The target is a coiled coil domain-containing protein from a Gammaproteobacteria bacterium, or possibly one domain of it. Its binding site is a helical surface where alanines and valines form a nonpolar strip bordered by charged and polar side chains. The binder is a 79-residue minibinder. All structures and binding effects described here are computed, not measured.

Target sequence: MTDDRLEDLIDSLKTQRDELRVQMHPAKAEIRDEWEEIEKKWAHAEARFEEIRDQTRETADDVRQAAHVVAEELNEAFLRIRDRL

Starting binder sequence: QRERERERERERRRESRRERFFIFWRLFLDGKRLIERNPGASVEEIRRAFERLAAESGVPPEIAAPLFELFYDVLSLSR

Modelled complex:
Amino acid sequence: MTDDRLEDLIDSLKTQRDELRVQMHPAKAEIRDEWEEIEKKWAHAEARFEEIRDQTRETADDVRQAAHVVAEELNEAFLRIRDRL
Amino acid sequence: QRERERERERERRRESRRERFFIFWRLFLDGKRLIERNPGASVEEIRRAFERLAAESGVPPEIAAPLFELFYDVLSLSR
Repeated sequence: MTDDRLEDLIDSLKTQRDELRVQMHPAKAEIRDEWEEIEKKWAHAEARFEEIRDQTRETADDVRQAAHVVAEELNEAFLRIRDRL
Repeated sequence: QRERERERERERRRESRRERFFIFWRLFLDGKRLIERNPGASVEEIRRAFERLAAESGVPPEIAAPLFELFYDVLSLSR
């Protein structure tokens, strides 16, 4: 259940991040500055997601649920930026 | 029959994961409040407070520590 949904969400975030990076080119400086902060949060989370991916124990399931919480927060942040473009 | 038992086990795991998700969601929000209400606090002061809240929510310390590392990086980068 959660492993498949988390991986799909992470893949979607990678795609959205790539799209938003392109759309930032003509965007106003205020929106670009906000995106830079969100992109920093994404970079830290992505590194953690990769560390978590290699874990297969029951303890890893709890950490994966926490990763899902973080991924959902980032998804909301990406949507807020997209809506302002 | 064995197939039914495996299906029941998978269903119990799904229910447990959903319950853990809501617990961790609450801890994420609590961590956000800790950082917001204590802008001068050190990482270690926030960690100790977070681990205390996690213990109160029934999250053992071997789980609370990696949760803190994951949440803190994301929460501490706000403007």

At the start, the binder's first helix lays Phe21, Phe24, Trp25 and Phe28 along the target between Asp62 and Glu73. Its third helix contributes Ile63, Leu67, Leu70, Phe71 and Val74, and the loop after it adds Leu77. Salt bridges join binder Arg20 to target Asp62 and binder Asp73 to target Arg48.

## Design 1: Arg20 and Leu67

Isoleucine in place of both Arg20 and Leu67 gives a predicted loss against the starting binder. Arg20 pairs with target Asp62 and Leu67 rests on target Ala66, but the variant cannot be placed reliably. Isoleucine cannot form the salt bridge, a plausible cause, though the two swaps are not separated here.

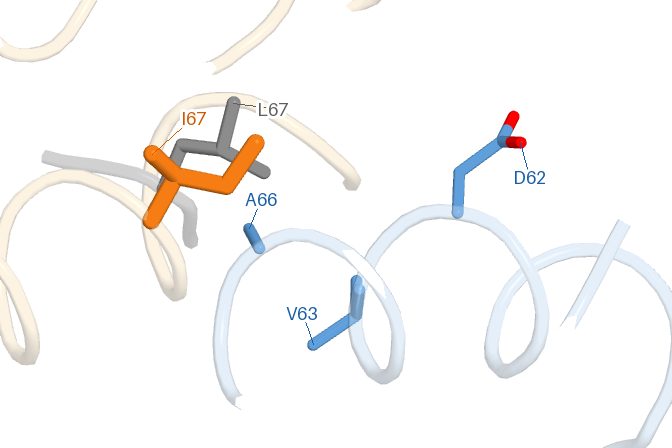
Isoleucine (orange) in place of binder Leu67 (gray), with target Asp62, Val63 and Ala66 in blue. Throughout, dashed lines are the polar contacts of just the one model drawn; the text goes by what most predictions agree on, which may be fewer bonds.

## Design 2: Phe21 and Lys32

With tyrosine in place of Phe21 and arginine in place of Lys32, predicted affinity is higher. Tyr21 keeps the contact with target Val69 but gives up the one with His68. Arg32 forms a salt bridge with target Glu73, where lysine had no stable partner. Either swap could be responsible, and both are carried forward.

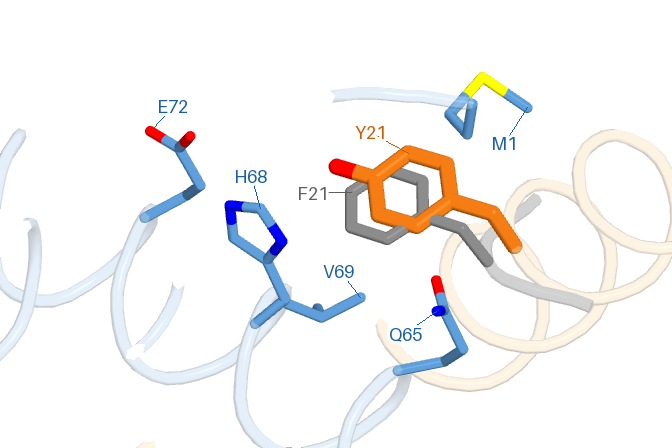
Tyrosine in place of Phe21, with target Met1, Gln65, His68, Val69 and Glu72.

## Design 3: Phe71

Tyrosine in place of Phe71 scores about level with the best design so far. The ring still lies against target Ala66 and Val70, though no longer against Val69. The added hydroxyl seems tolerated without offering anything, and phenylalanine stays.

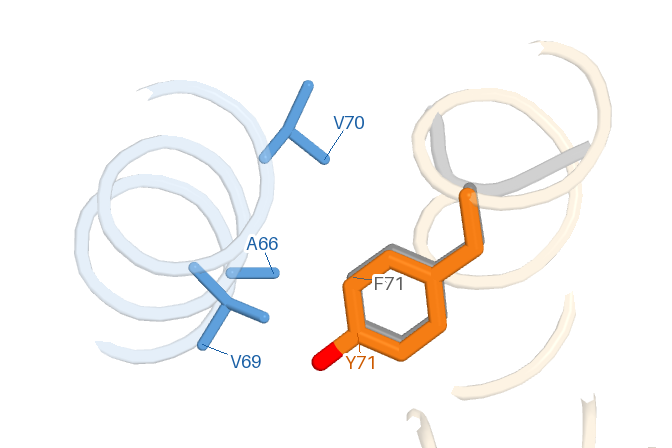
Tyrosine in place of Phe71, with target Ala66, Val69 and Val70.

## Design 4: Arg32

Asparagine in place of Arg32 is expected to enhance affinity, and it is kept. The salt bridge to target Glu73 disappears and Asn32 makes no lasting contact, while a backbone hydrogen bond appears between binder Arg17 and target Gln65. The local contacts do not explain the gain, but they suggest that this salt bridge is dispensable.

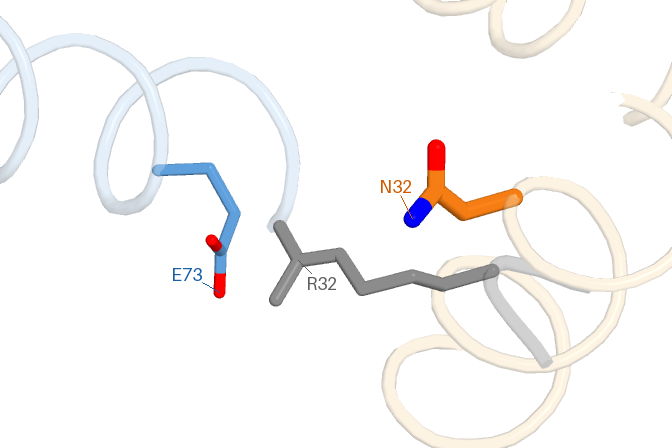
Asparagine in place of Arg32, with target Glu73.

## Design 5: Phe71

Glutamate in place of Phe71 brings a large predicted loss. The phenyl ring covers target Ala66 and Val70, and with glutamate no dependable binding arrangement emerges. A carboxylate is costly to strip of water, and these nonpolar side chains probably offer nothing in return.

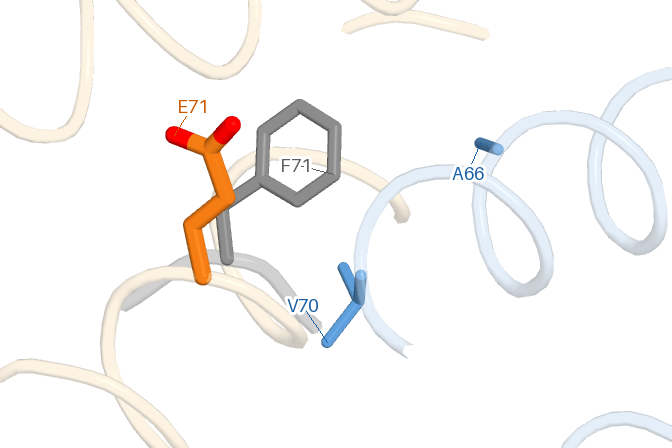
Glutamate in place of Phe71, with target Ala66 and Val70.

## Design 6: Leu67

With valine in place of Leu67, the modelled interaction gets stronger, making this the best design so far. Valine touches target Ala66 just as leucine does, and the hydrogen bond between binder Arg17 and target Gln65 is lost. A shorter side chain may let the helices sit together more comfortably, but the contacts show no clear cause.

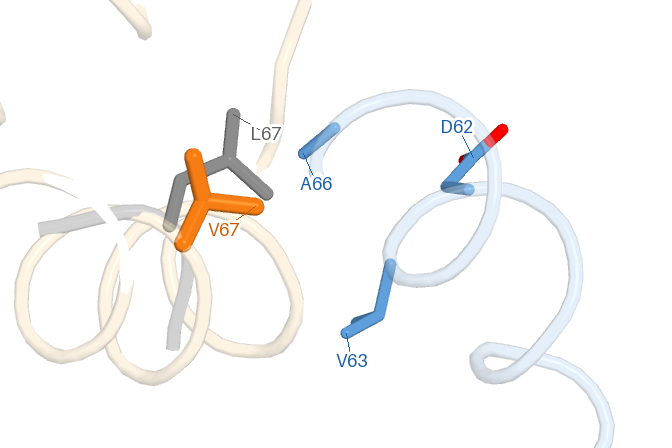
Valine in place of Leu67, with target Asp62, Val63 and Ala66.

## Design 7: Phe24

Serine in place of Phe24 scores far below the best design so far. Phenylalanine spans target Asp62, Gln65 and Ala66, whereas serine reaches only Gln65. The small polar side chain probably leaves much of that patch uncovered, and a new contact between binder Trp25 and target Glu72 does not make up for it.

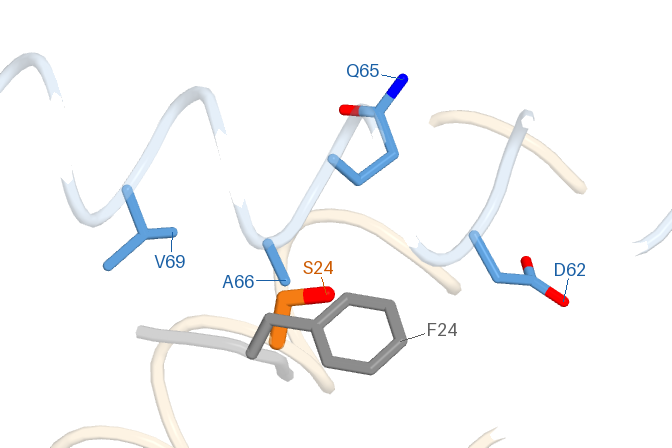
Serine in place of Phe24, with target Asp62, Gln65, Ala66 and Val69.

## Design 8: Phe24 and Asp73

Leucine in place of Phe24, together with glutamate in place of Asp73, is expected to reduce affinity. Leucine meets the same three target residues as the ring. Glutamate keeps the salt bridge to target Arg48 and the contact with His44, adding packing against the former and a hydrogen bond to the latter. Binder Ser78 also gains a hydrogen bond to target Lys41. A poorer fit of leucine may outweigh these additions, although neither swap is tested alone.

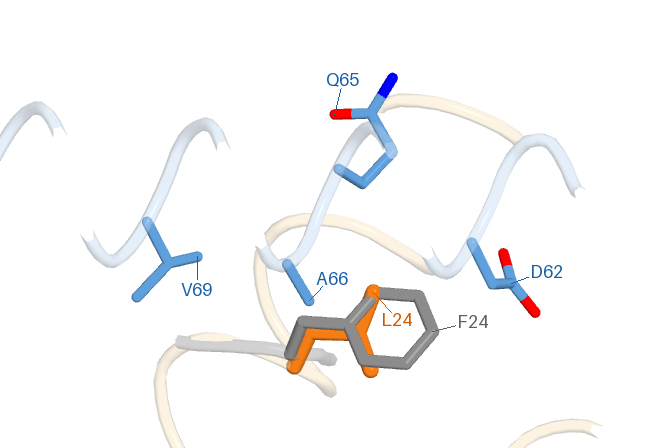
Leucine in place of Phe24, with target Asp62, Gln65, Ala66 and Val69.

## Design 9: Ile23

Arginine in place of Ile23 leaves predicted affinity essentially unchanged. Neither side chain engages the target consistently, which probably explains why such different chemistry matters so little. Isoleucine is retained.

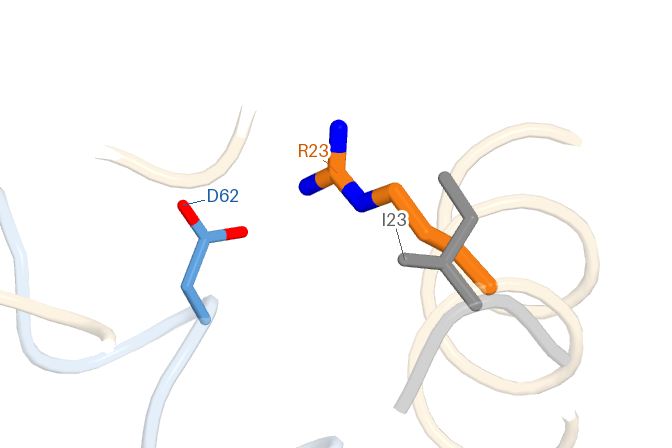
Arginine in place of Ile23, with target Asp62.

## Design 10: Phe24 and Phe28

With lysine in place of Phe24 and asparagine in place of Phe28, the modelled interaction gets much weaker. Phe24 covers target Asp62, Gln65 and Ala66, and Phe28 covers target Val69 and Glu73. Without them, the binder's position is uncertain. Lysine could in principle pair with Asp62, but losing two broad nonpolar faces likely costs far more.

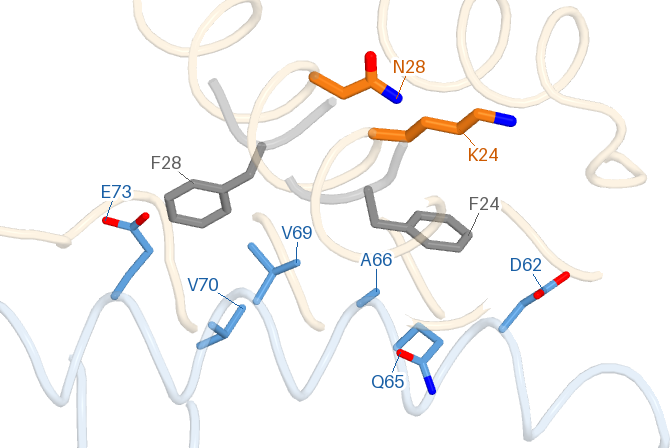
Lysine in place of Phe24 and asparagine in place of Phe28, laid onto the earlier design's pose, with target Asp62, Gln65, Ala66, Val69, Val70 and Glu73.

## Design 11: Phe24 and Ile63

Tyrosine in place of Phe24 and tryptophan in place of Ile63 produce a large predicted loss. Tyr24 keeps the ring's contacts and adds a hydrogen bond to target Asp62. Trp63 also touches Asp62, as isoleucine does, but trades target Thr59 for Val63. Two enlarged side chains may crowd this spot, yet the contacts neither explain the size of the loss nor single out one swap.

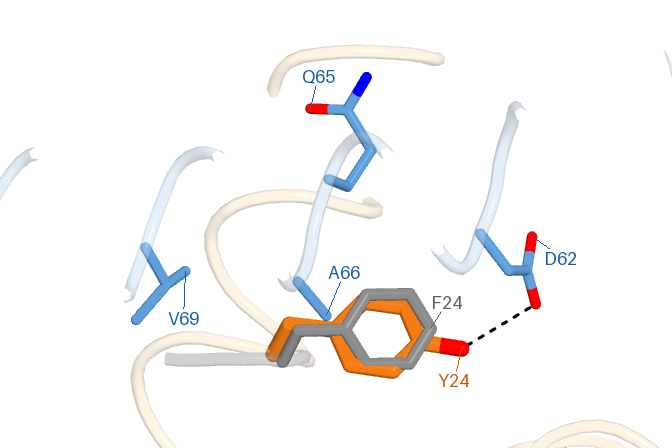
Tyrosine in place of Phe24, with target Asp62, Gln65, Ala66 and Val69.

## Design 12: Phe24

With glycine in place of Phe24, predicted affinity is far lower. No side chain remains to cover target Asp62, Gln65 and Ala66, and the complex cannot be modelled with confidence. Glycine also tends to destabilize helices, which may compound the lost packing.

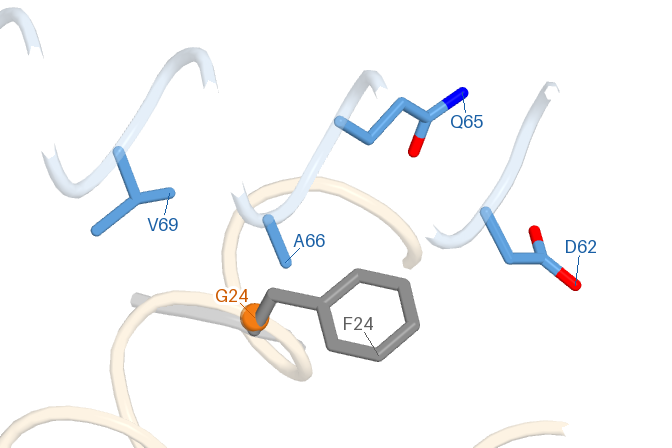
Glycine in place of Phe24, with target Asp62, Gln65, Ala66 and Val69.

## Design 13: Leu70

Tyrosine in place of Leu70 is expected to reduce affinity sharply. Leucine nestles among target Arg48, Ala66, Ala67 and Val70, while the variant finds no convincing placement. This space probably suits a branched aliphatic side chain better than a long, rigid ring with a polar tip.

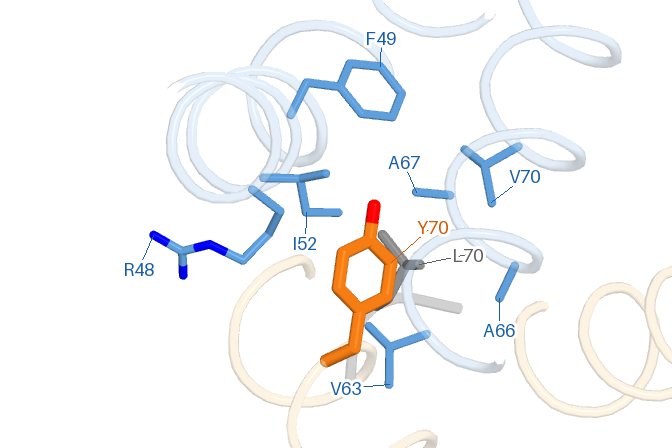
Tyrosine in place of Leu70, with target Arg48, Phe49, Ile52, Val63, Ala66, Ala67 and Val70.

## Design 14: Arg20 and Asp73

The design with phenylalanine in place of Arg20 and threonine in place of Asp73 scores far below the best design so far. Both swaps remove a charge, ruling out the salt bridges to target Asp62 and Arg48, and how the variant would dock is unclear. Lost charge pairing is a likely cause, but each swap's share is unknown.

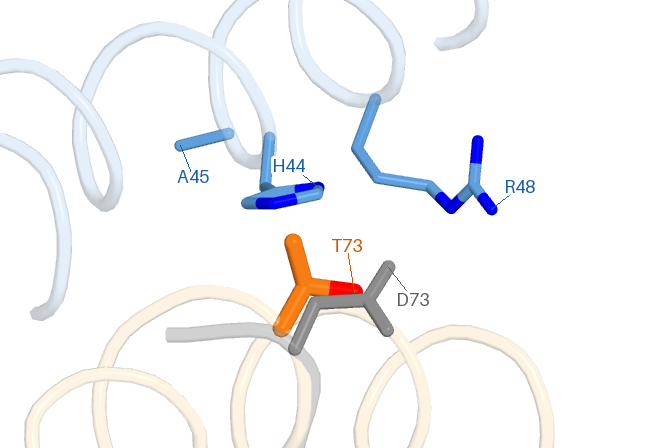
Threonine in place of binder Asp73, with target His44, Ala45 and Arg48.

## Design 15: Phe71

Valine in place of Phe71 makes the modelled interaction much weaker. The contacts that the ring makes with target Ala66 and Val70 vanish, although binder Val74 picks up target Ala45. Nonpolar character alone seems insufficient. Since tyrosine is tolerated and glutamate is not, the position appears to need an aromatic ring's reach and surface.

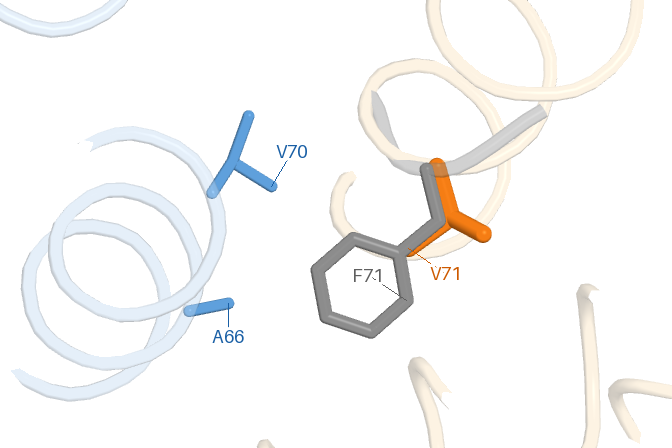
Valine in place of Phe71, with target Ala66 and Val70.

## Design 16: Phe24

Isoleucine in place of Phe24 gives a predicted loss. It still touches target Asp62, Gln65 and Ala66, but contacts on the third helix shift: binder Val67 gains target Val63, and binder Leu70 exchanges target Val70 for Ile52. The loss is smaller than with serine or glycine, suggesting that nonpolar bulk partly substitutes for the flat ring.

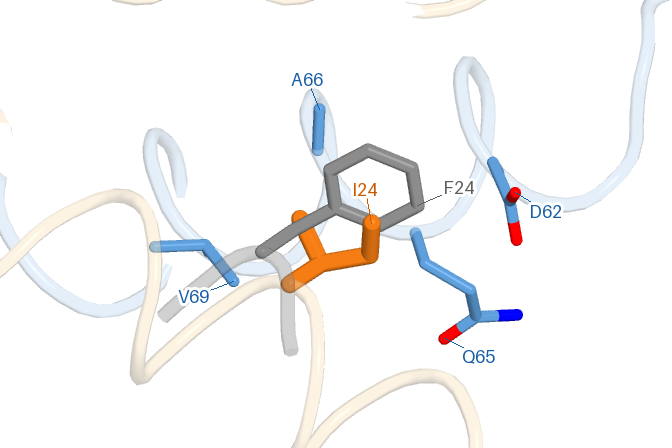
Isoleucine in place of Phe24, with target Asp62, Gln65, Ala66 and Val69.

## Design 17: Asp73 and Leu77

Proline in place of Asp73 and valine in place of Leu77 yield a predicted gain, and both are carried forward. Pro73 stays against target His44 but gives up the salt bridge to Arg48. Where Leu77 touches target Lys40, Lys41 and His44, Val77 keeps Lys41 and adds a backbone hydrogen bond to target Arg80. Binder Leu75 gains a backbone hydrogen bond to target Lys41, and binder Leu70 reaches target Ile52. Proline may reshape the end of the helix so that the tail's backbone meets these basic residues, but the credit belongs to the pair.

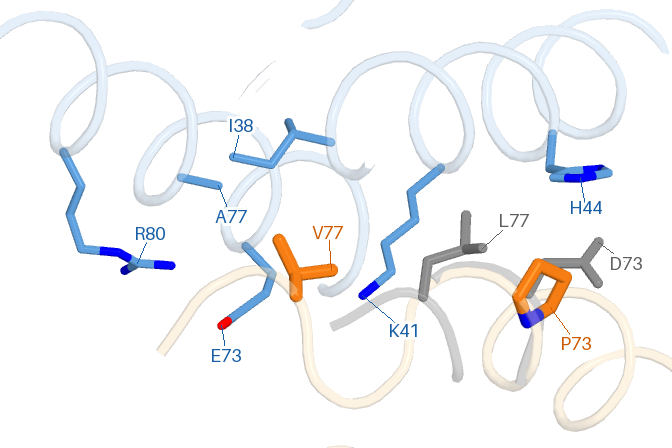
Valine in place of Leu77 and proline in place of Asp73, with the old binder laid onto the new pose and target Ile38, Lys41, His44, Glu73, Ala77 and Arg80 drawn.

## Design 18: Arg20

With alanine in place of Arg20, predicted affinity is much lower. Arginine pairs with target Asp62 and lies against Gln65, whereas the alanine variant has no well-defined place on the target. This single swap points to the value of arginine's charge and length, consistent with the losses in both paired designs that replace it.

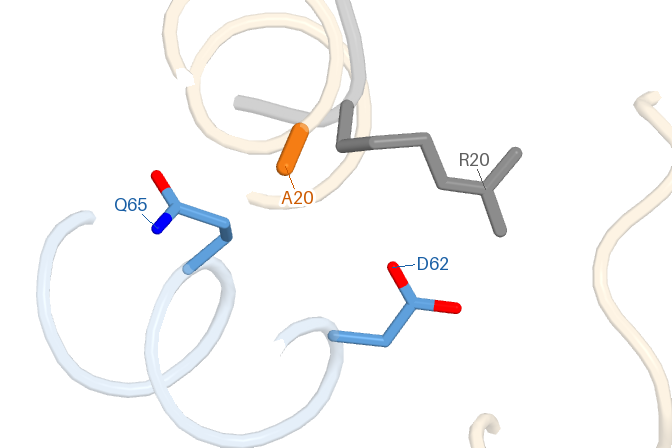
Alanine in place of Arg20, laid onto the earlier design's pose, with target Asp62 and Gln65.

## The best design and what the target favors

Design 17 is the best overall, with a confidently modelled interface and predicted affinity far above the starting binder's. It carries tyrosine in place of Phe21, asparagine in place of Lys32, valine in place of Leu67, proline in place of Asp73 and valine in place of Leu77.

Final binder sequence: QRERERERERERRRESRRERYFIFWRLFLDGNRLIERNPGASVEEIRRAFERLAAESGVPPEIAAPVFELFYPVLSVSR

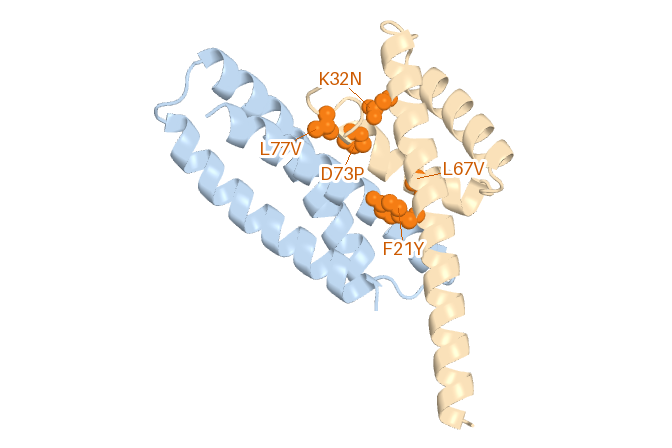
The final complex, with the target in pale blue, the binder in pale orange and side chains that differ from the start as orange spheres.

The predictions favor a closely fitted nonpolar core around target Ala66 and Val70. On the binder, that means phenylalanine at 24, leucine at 70, phenylalanine or tyrosine at 71, and valine over leucine at 67. Binder Tyr21, Trp25 and Phe28 extend this surface over target Val69, though their individual contributions are untested. Beside the core, arginine is favored at 20, facing target Asp62. At the other end, binder Pro73 and Val77 are favored together, with backbone hydrogen bonds linking the tail to target Lys41 and Arg80.

The predictions argue against removing binder Arg20, putting small or aliphatic side chains at 24, valine or glutamate at 71, or tyrosine at 70. They also give no reason to collect polar contacts for their own sake: the salt bridges to target Glu73 and Arg48 are both given up in predicted gains, whereas every design that removes the one to target Asp62 is a predicted loss.